The target is a universal stress protein from Pseudomonadota.

Target sequence: MYQLIIAALDGSSNSDKALREAIRIAKFSKASLTLFHIASLRDLAVEGVGLLGTHELHDQAFRDGNRVLEQARKQAVEAGVEQVQIHMAESWDGGADMAELLVRYADSHNADLVVLGTHGRSGIAHLLLGSFAQNLLRRANCPVMVLRSEQSEFGQAE

Starting minibinder: SLEKALKEVAEHLKFLKELYELRRKQLEKFPDEVKEELKPKFEKAEKLMKEVEEKLKKGEADKEKAKEIAKLLFQIGVALWNAKNELEKKNQ

The predicted pose of the binder on its target:
């Protein structure tokens, strides 16, 4: 029986499906649910970004993450999940760094399950996993559940 | 130009000092565990701010250190936001 489930969220349709499934499992298991978002701040390390641009980009990433997590928390609470936590991490290097942040969090909190979508906001029209999901599966020390869009959505133009 | 770069770094440093003090005030309301966890980042940010200020007095605009200070203060802000949410979970 699960005690702690982590759902990795970025606000995409695949992420929304992962959220719904994580809520369903947390309710059934009476598990704690952590809603996890990684703000991608790689652009702030770029030499060409001015000092004022650095502040604006960070504010944008923070507001986006806060919106995603608060909306998801509200949905989980309304659905009846009794213990909901939200958490924001920052990735300054992108790629494998994002997966490592989640793995470290999951390990340090003894997570029983990590739930995520196959792809983030960019989406891919075929069955390949996104780089975040691939890196997570390679590194994770607990079960990982990866969810994808329904097959009918596969053929739609985006 | 060097004059434009010095002015930009000086203005940014003033902003970063204000942000540093805001984060210190926010930290005061947190348990000692959070204070100890974040102490190294506050100390590093303060050290770097002094280094940038000394370089400005010498006519050197260290944009890289200014960005590093900003990164530390942003990380502190997110860590405090997370800590606040962790403390509030007991009210669910």
């Amino acid at each position: 029986m699960y005690q702690l489930i982590i759902a990795a969220l970025d606000g995409s349709s695949n992420s929304d499906k992962a959220l719904r499934e994580a809520i369903r499992i947390a309710k059934f298991s009476k598990a704690s649910l952590t809603l996890f978002h990684i703000a991608s701040l790689r652009d702030l390390a770029v030499e060409g970004v001015g000092l004022l641009g650095t502040h604006e980009l960070h504010d944008q990433a923070f507001r986006d993450g806060n919106r995603v997590l608060e909306q998801a928390r509200k949905q989980a609470v309304e659905a009846g999940v009794e213990q909901v936590q939200i958490h924001m991490a920052e990735s300054w290097d992108g790629g494998a760094d994002m997966a490592e942040l989640l793995v470290r969090y999951a390990d340090s909190h003894n997570a029983d399950l990590v739930v995520l979508g196959t792809h983030g906001r960019s989406g891919i029209a075929h069955l390949l996993l996104g780089s975040f999901a691939q890196n997570l599966l390679r590194r994770a020390n607990c079960p990982v559940m990866v969810l994808r869009s329904e097959q009918s959505e596969f053929g739609q133009a985006e | 130009s060097l004059e434009k770069a010095l002015k930009e770094v000086a203005e940014h440093l003033k902003f970063l000092k204000e942000l540093y003090e805001l984060r210190r005030k926010q930290l005061e309301k947190f348990p000692d565990e959070v204070k100890e966890e974040l102490k190294p980042k506050f100390e590093k940010a303060e050290k770097l701010m002094k280094e940038v200020e000394e370089k400005l007095k010498k006519g050197e605009a260290d944009k890289e250190k200014a960005k590093e200070i900003a990164k530390l203060l942003f990380q502190i802000g997110v860590a405090l936001w997370n800590a606040k949410n962790e403390l509030e979970k007991k009210n669910q």

All structures and binding outcomes here are computed predictions; none comes from an experiment.

## Mutant 1: positions 12, 78 and 81

The starting binder receives p.His12Ile, p.Val78Tyr and p.Trp81Met. His12 touches target Leu51, while Val78 and Trp81 cover a patch around target Phe62 and Met88. Predicted binding is greatly reduced, and no reliable pose emerges. Crowding at 78 or loss of the ring at 81 could be responsible.

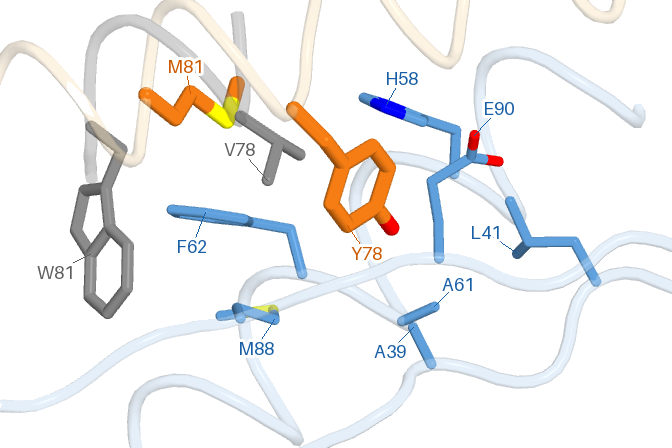
Mutations p.Val78Tyr and p.Trp81Met near target Phe62 and Met88, with old side chains gray, new ones orange and target residues blue. In every panel, a dashed line is a polar contact in that particular model; the discussion ignores those that don't recur across predictions.

## Mutant 2: positions 74, 81 and 85

Helix 3 takes p.Phe74Tyr, p.Trp81Asn and p.Asn85Phe. Phe74 lies against target Thr54, His58 and Trp92; Trp81 and Asn85 share target Ile86. This mutant ranks far lower than the start. It cannot be placed confidently, perhaps because a small, polar asparagine covers the hydrophobic patch poorly.

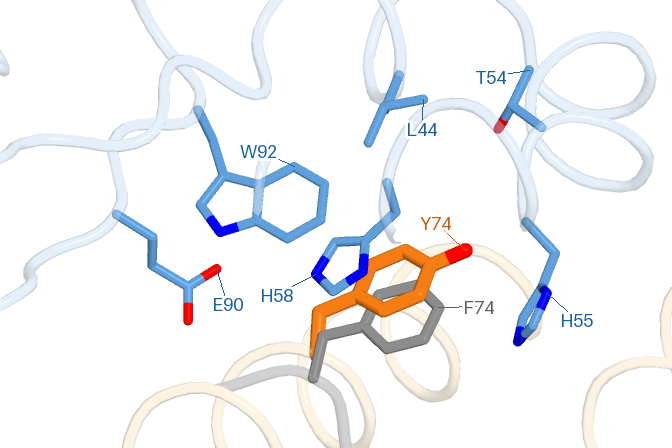
Mutation p.Phe74Tyr with target Thr54, His58 and Trp92.

## Mutant 3: positions 71, 74 and 92

Here p.Lys71Glu accompanies p.Phe74Leu and p.Gln92Ile. Lys71 and Phe74 both meet target Trp92, and the binder's terminal Gln92 grazes target Val84. The combination is predicted to be very damaging. No dependable pose remains to show which contact matters.

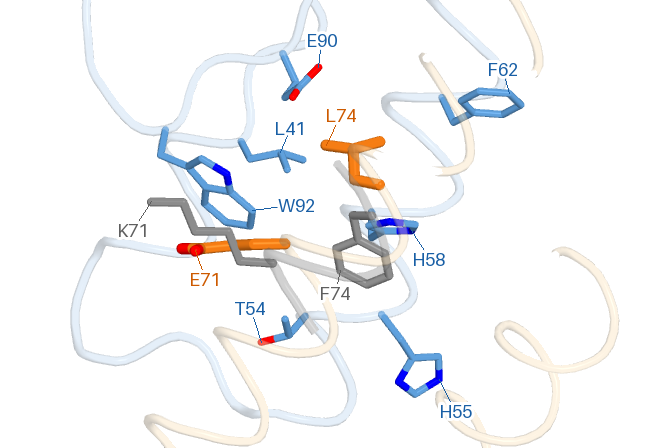
Mutations p.Phe74Leu and p.Lys71Glu near target His58, Glu90 and Trp92.

## Mutant 4: positions 63, 74 and 92

This mutant combines p.Lys63Asp, p.Phe74Asn and p.Gln92Lys. Phe74 sits within the interface, whereas Lys63 and Gln92 only brush target Leu51 and Val84, respectively. The modelled interaction gets much weaker, and the pose is uncertain. Losing the phenyl ring seems the likeliest cause, since the other sites are peripheral.

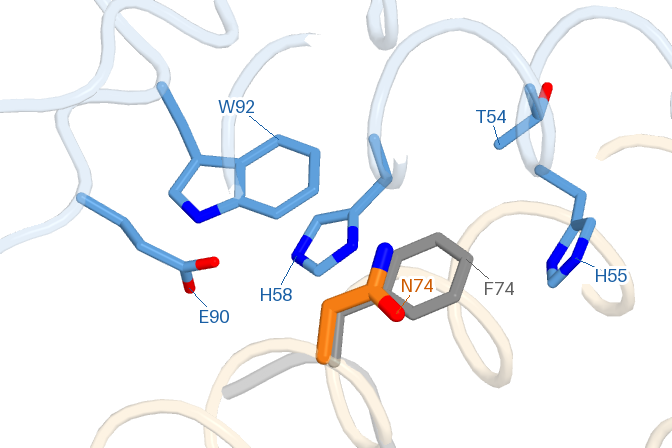
Mutation p.Phe74Asn, laid onto the earlier pose, beside target His58 and Trp92.

## Mutant 5: positions 15 and 77

The mutations are p.Phe15Lys in helix 1 and p.Gly77Ser in helix 3. Phe15 rests on target His55; Gly77 has no consistent partner. Predicted binding is greatly improved, making this the current lead. Lys15 keeps the contact, binder His12 and Leu16 also engage target His55, and Ser77 reaches target Phe62. Serine may fill a small gap, and removing Phe15 may let helix 1 settle, but the effects cannot be separated.

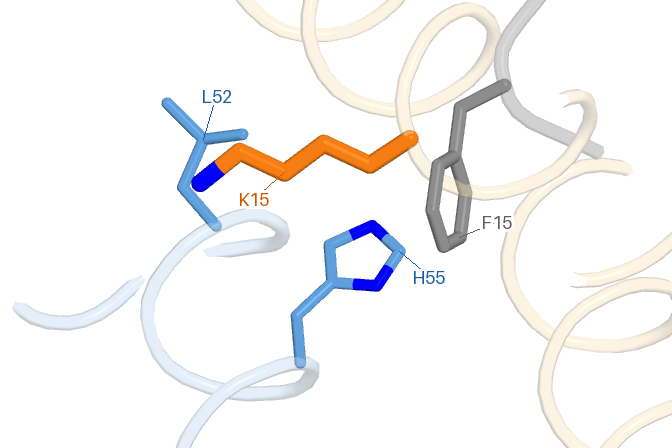
Mutation p.Phe15Lys with target Leu52 and His55.

## Mutant 6: positions 78, 81 and 85

The current lead takes p.Val78Tyr, p.Trp81Thr and p.Asn85Trp. Together the old residues cover target Phe62, Ile86 and Met88, and Trp81 hydrogen-bonds to target Asn66. The result ranks far lower and lacks a trustworthy pose. As in mutants 1 and 2, losing the aromatic ring at 81 is a plausible contributor.

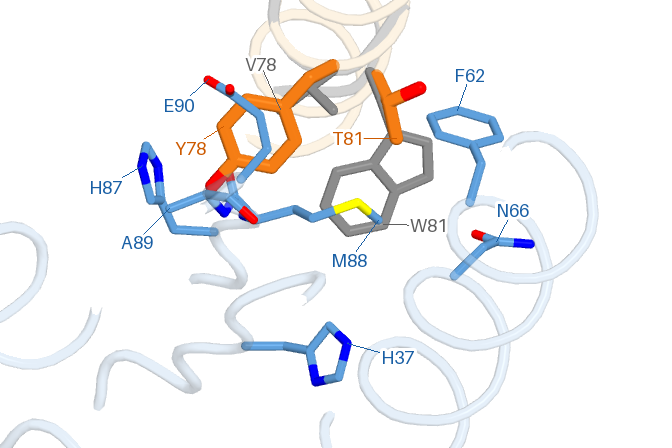
Mutations p.Trp81Thr and p.Val78Tyr, laid onto the earlier pose, near target Phe62, Asn66 and Met88.

## Mutant 7: position 19

The single mutation p.Leu19Arg replaces a helix 1 residue with no lasting target contact. The modelled interaction gets stronger, and this becomes the current lead. Arg19 hydrogen-bonds to target His55 and forms a salt bridge with target Asp59. Its length and positive charge probably suit polar partners that leucine cannot use.

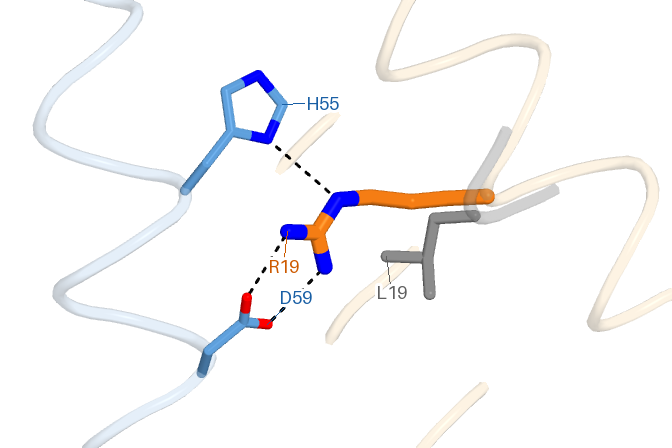
Mutation p.Leu19Arg with target His55 and Asp59.

## Mutant 8: positions 19, 74 and 86

Next come p.Arg19Gln, p.Phe74Asn and p.Glu86Gln. Arg19 pairs with target Asp59, Glu86 skims target Gln85, and Phe74 now nestles among target Ala39, Leu41, His58, Phe62, Glu90 and Trp92. Predicted binding is sharply reduced, with no credible pose. Removing both the charge and the ring probably costs two anchors.

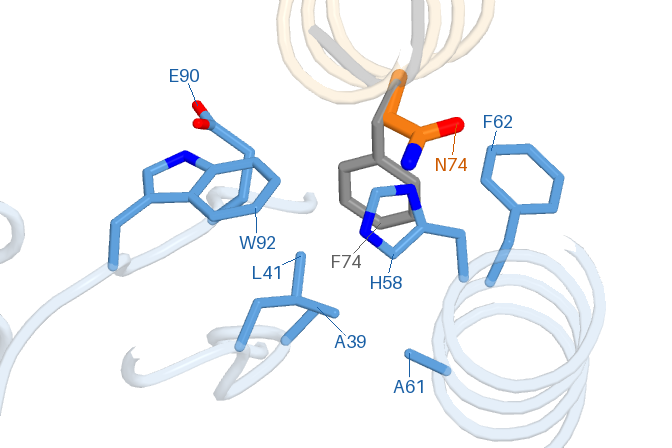
Mutation p.Phe74Asn, laid onto the earlier pose, among target Ala39, Leu41, Phe62 and Trp92.

## Mutant 9: positions 11, 70 and 71

Mutations p.Glu11Tyr, p.Ala70Asn and p.Lys71Asp alter residues touching target Leu52, His58 (lightly) and Trp92, respectively. They are predicted to be strongly damaging. Asn70 gains hydrogen bonds to target Thr54 and His58, but binder His12 loses its own to target Leu51 and His55. Extra bulk at 70 may displace helix 1.

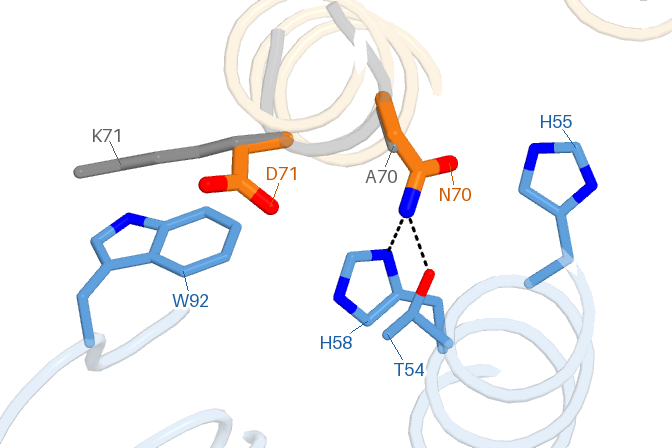
Mutations p.Ala70Asn and p.Lys71Asp near target Thr54, His58 and Trp92.

## Mutant 10: position 82

In p.Asn82Thr, the original side chain touches target His87 and hydrogen-bonds to the backbone of target Met88. The mutant ranks far lower. Thr82 holds no stable contact, suggesting that this shorter, branched side chain cannot reach the target strand despite being polar.

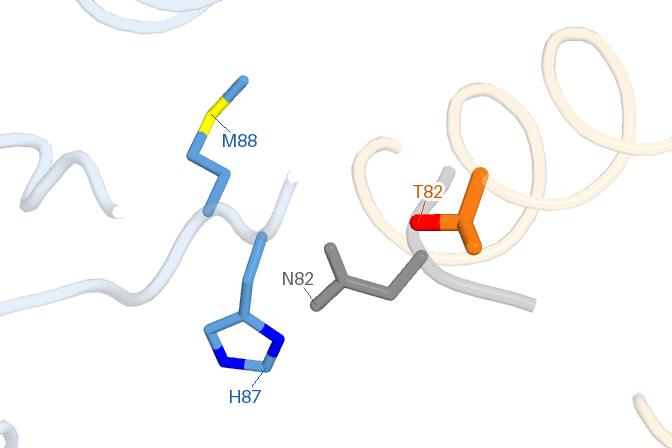
Mutation p.Asn82Thr with target His87 and Met88.

## Mutant 11: position 67

Mutation p.Lys67Gln changes a residue resting against target Leu51. Predicted binding is essentially unchanged, and the current lead stays. Gln67 makes the same contact, so the positive charge appears dispensable.

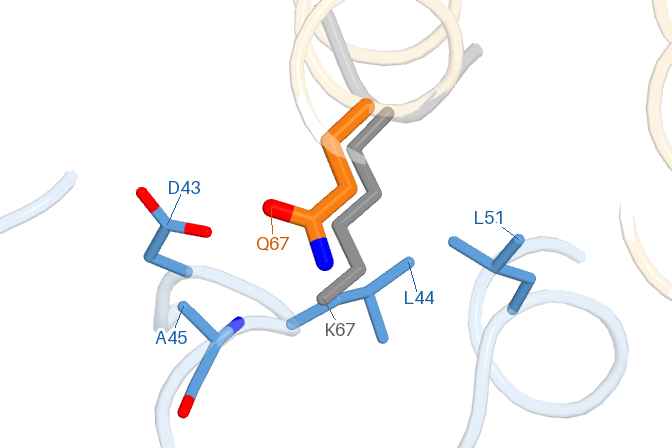
Mutation p.Lys67Gln near target Leu44 and Leu51.

## Mutant 12: positions 74 and 75

The pair p.Phe74Val and p.Gln75Val replaces the pocket-filling ring and a neighbour touching target Glu90. The modelled interaction gets far weaker. Val75 retains its partner, but Val74 reaches only target His58 and Trp92, and helix 1 loses contacts too. An underfilled pocket is the likely explanation.

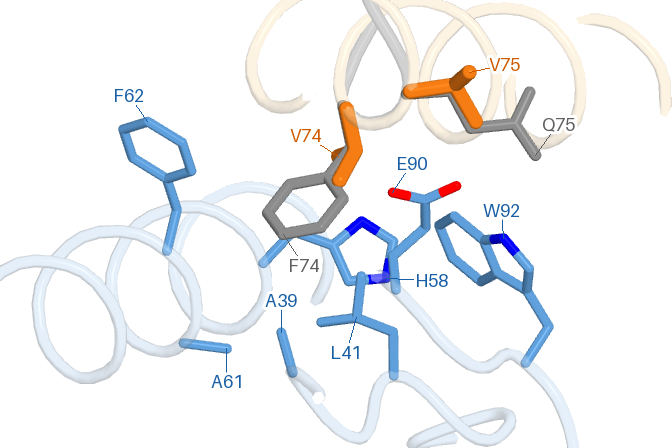
Mutations p.Phe74Val and p.Gln75Val among target Leu41, His58, Glu90 and Trp92.

## Mutant 13: positions 67, 70 and 71

This mutant carries p.Lys67Tyr, p.Ala70Asn and p.Lys71Tyr. The lysines touch target Leu51 and Trp92, and Ala70 just reaches target His58. Predicted binding is greatly reduced. Both tyrosines add contacts, yet binder Arg19 loses its salt bridge and binder Phe74 leaves target Trp92. The larger residues may disturb the existing fit.

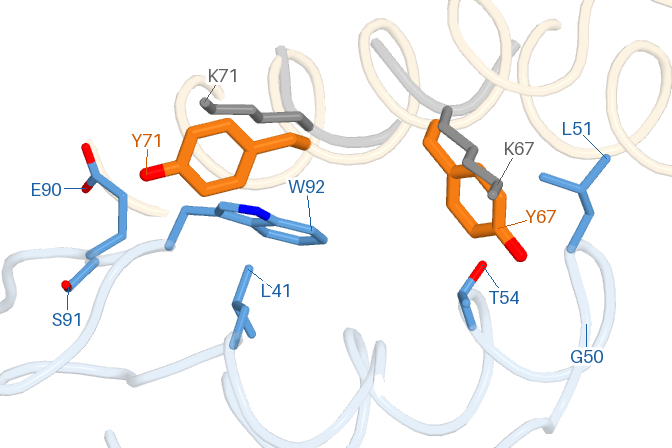
Mutations p.Lys67Tyr and p.Lys71Tyr near target Leu41, Leu51, Thr54 and Trp92.

## Mutant 14: positions 16, 81 and 89

Here the mutations are p.Leu16Ser, p.Trp81Tyr and p.Lys89Ala. Leu16 touches target His55, Trp81 covers the target's Phe62 patch, and Lys89 hydrogen-bonds to target Gln85. The set is predicted to be advantageous and becomes the current lead. Ser16 hydrogen-bonds to target His55, Tyr81 preserves most of tryptophan's contacts, including the bond to target Asn66, and Ala89 makes little contact. The new polar bond may help, though no mutation is isolated.

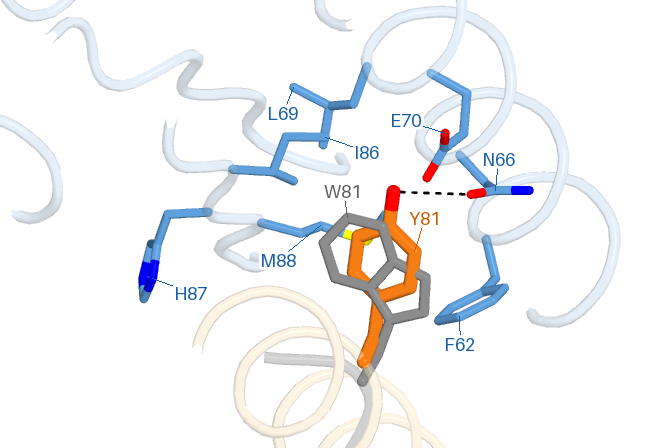
Mutation p.Trp81Tyr with target Phe62, Asn66, Leu69 and Met88.

## Mutant 15: positions 19, 78 and 89

The current lead receives p.Arg19Lys, p.Val78Tyr and p.Ala89His. Arg19 pairs with target Asp59, Val78 touches target Met88, and Ala89 grazes target Val84 and Gln85. The mutant ranks lower. Lys19 keeps the salt bridge and the other new residues add hydrogen bonds, but Tyr78 reaches target Ala39 while binder Phe74 loses target Ala39 and Leu41. The rings may compete for one pocket.

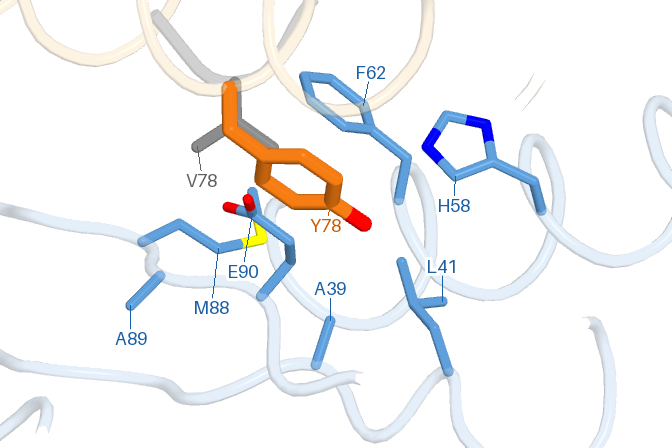
Mutation p.Val78Tyr near target Ala39, His58, Phe62 and Met88.

## Mutant 16: position 8

With p.Glu8Leu, a residue lying against target Leu52 becomes hydrophobic. The change is predicted to be tolerated, without a clear gain, and is not kept. Leu8 touches the same partner, so this contact seems indifferent to charge.

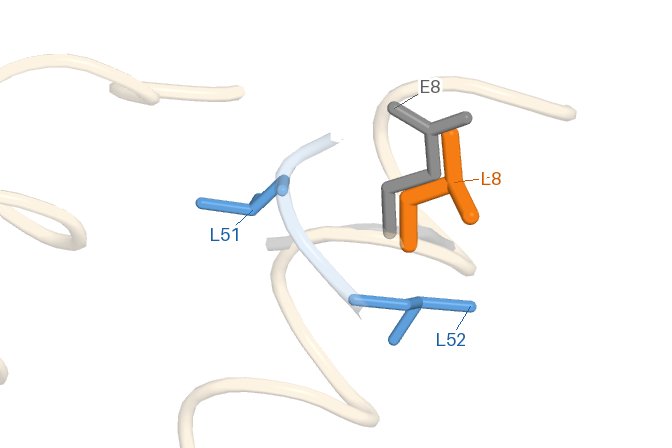
Mutation p.Glu8Leu with target Leu51 and Leu52.

## Mutant 17: positions 75 and 81

Mutations p.Gln75Asp and p.Tyr81Phe alter a contact with target Glu90 and the ring that hydrogen-bonds to target Asn66. Predicted binding is about the same, so the current lead stands. Asp75 sits near the like charge of target Glu90, while Phe81 retains the packing without the hydrogen bond. The ring probably matters more than its hydroxyl.

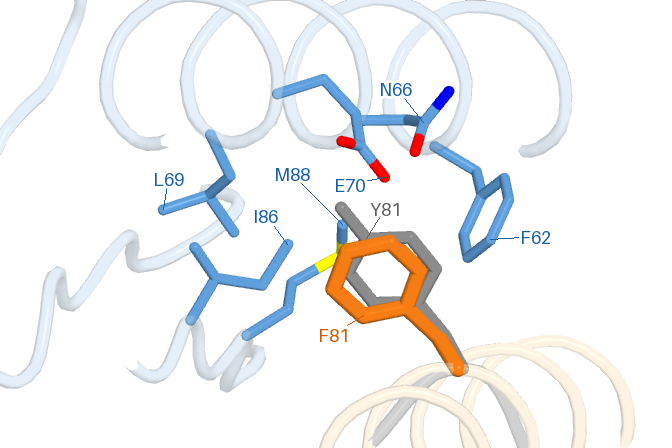
Mutation p.Tyr81Phe with target Phe62, Asn66, Ile86 and Met88.

## What the predictions favor

The best design is mutant 14, carrying p.Phe15Lys, p.Leu16Ser, p.Leu19Arg, p.Gly77Ser, p.Trp81Tyr and p.Lys89Ala. It ranks far higher than the start, with a confidently predicted interface.

Final sequence: SLEKALKEVAEHLKKSKERYELRRKQLEKFPDEVKEELKPKFEKAEKLMKEVEEKLKKGEADKEKAKEIAKLLFQISVALYNAKNELEAKNQ

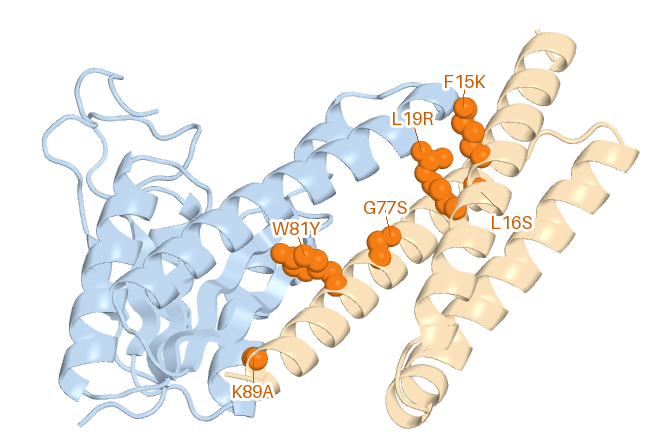
The final complex, with the target pale blue, the binder pale orange and side chains that differ from the start as orange spheres.

On binder helix 3, the predictions favor phenylalanine at 74, in the pocket around target Leu41, His58 and Trp92, and an aromatic ring at 81, over target Phe62, Leu69, Ile86 and Met88. Both preferences are inferred from combined mutations. Binder Asn82, which bonds to the target's Met88 backbone, has support from a single mutation. Compact neighbours, namely Ala70, Ser77 and Val78, appear to leave these anchors room.

On helix 1, the predictions favor polar partners for target His55, supplied by His12 and Ser16, and a long, positive side chain at 19 facing target Asp59. Binder positions 8, 67 and 75 show some latitude.

The changes to avoid are a smaller residue at 74, a nonaromatic one at 81, threonine at 82 and added bulk at 70 or 78. In these models, extra contacts do not make up for disturbing the established anchors.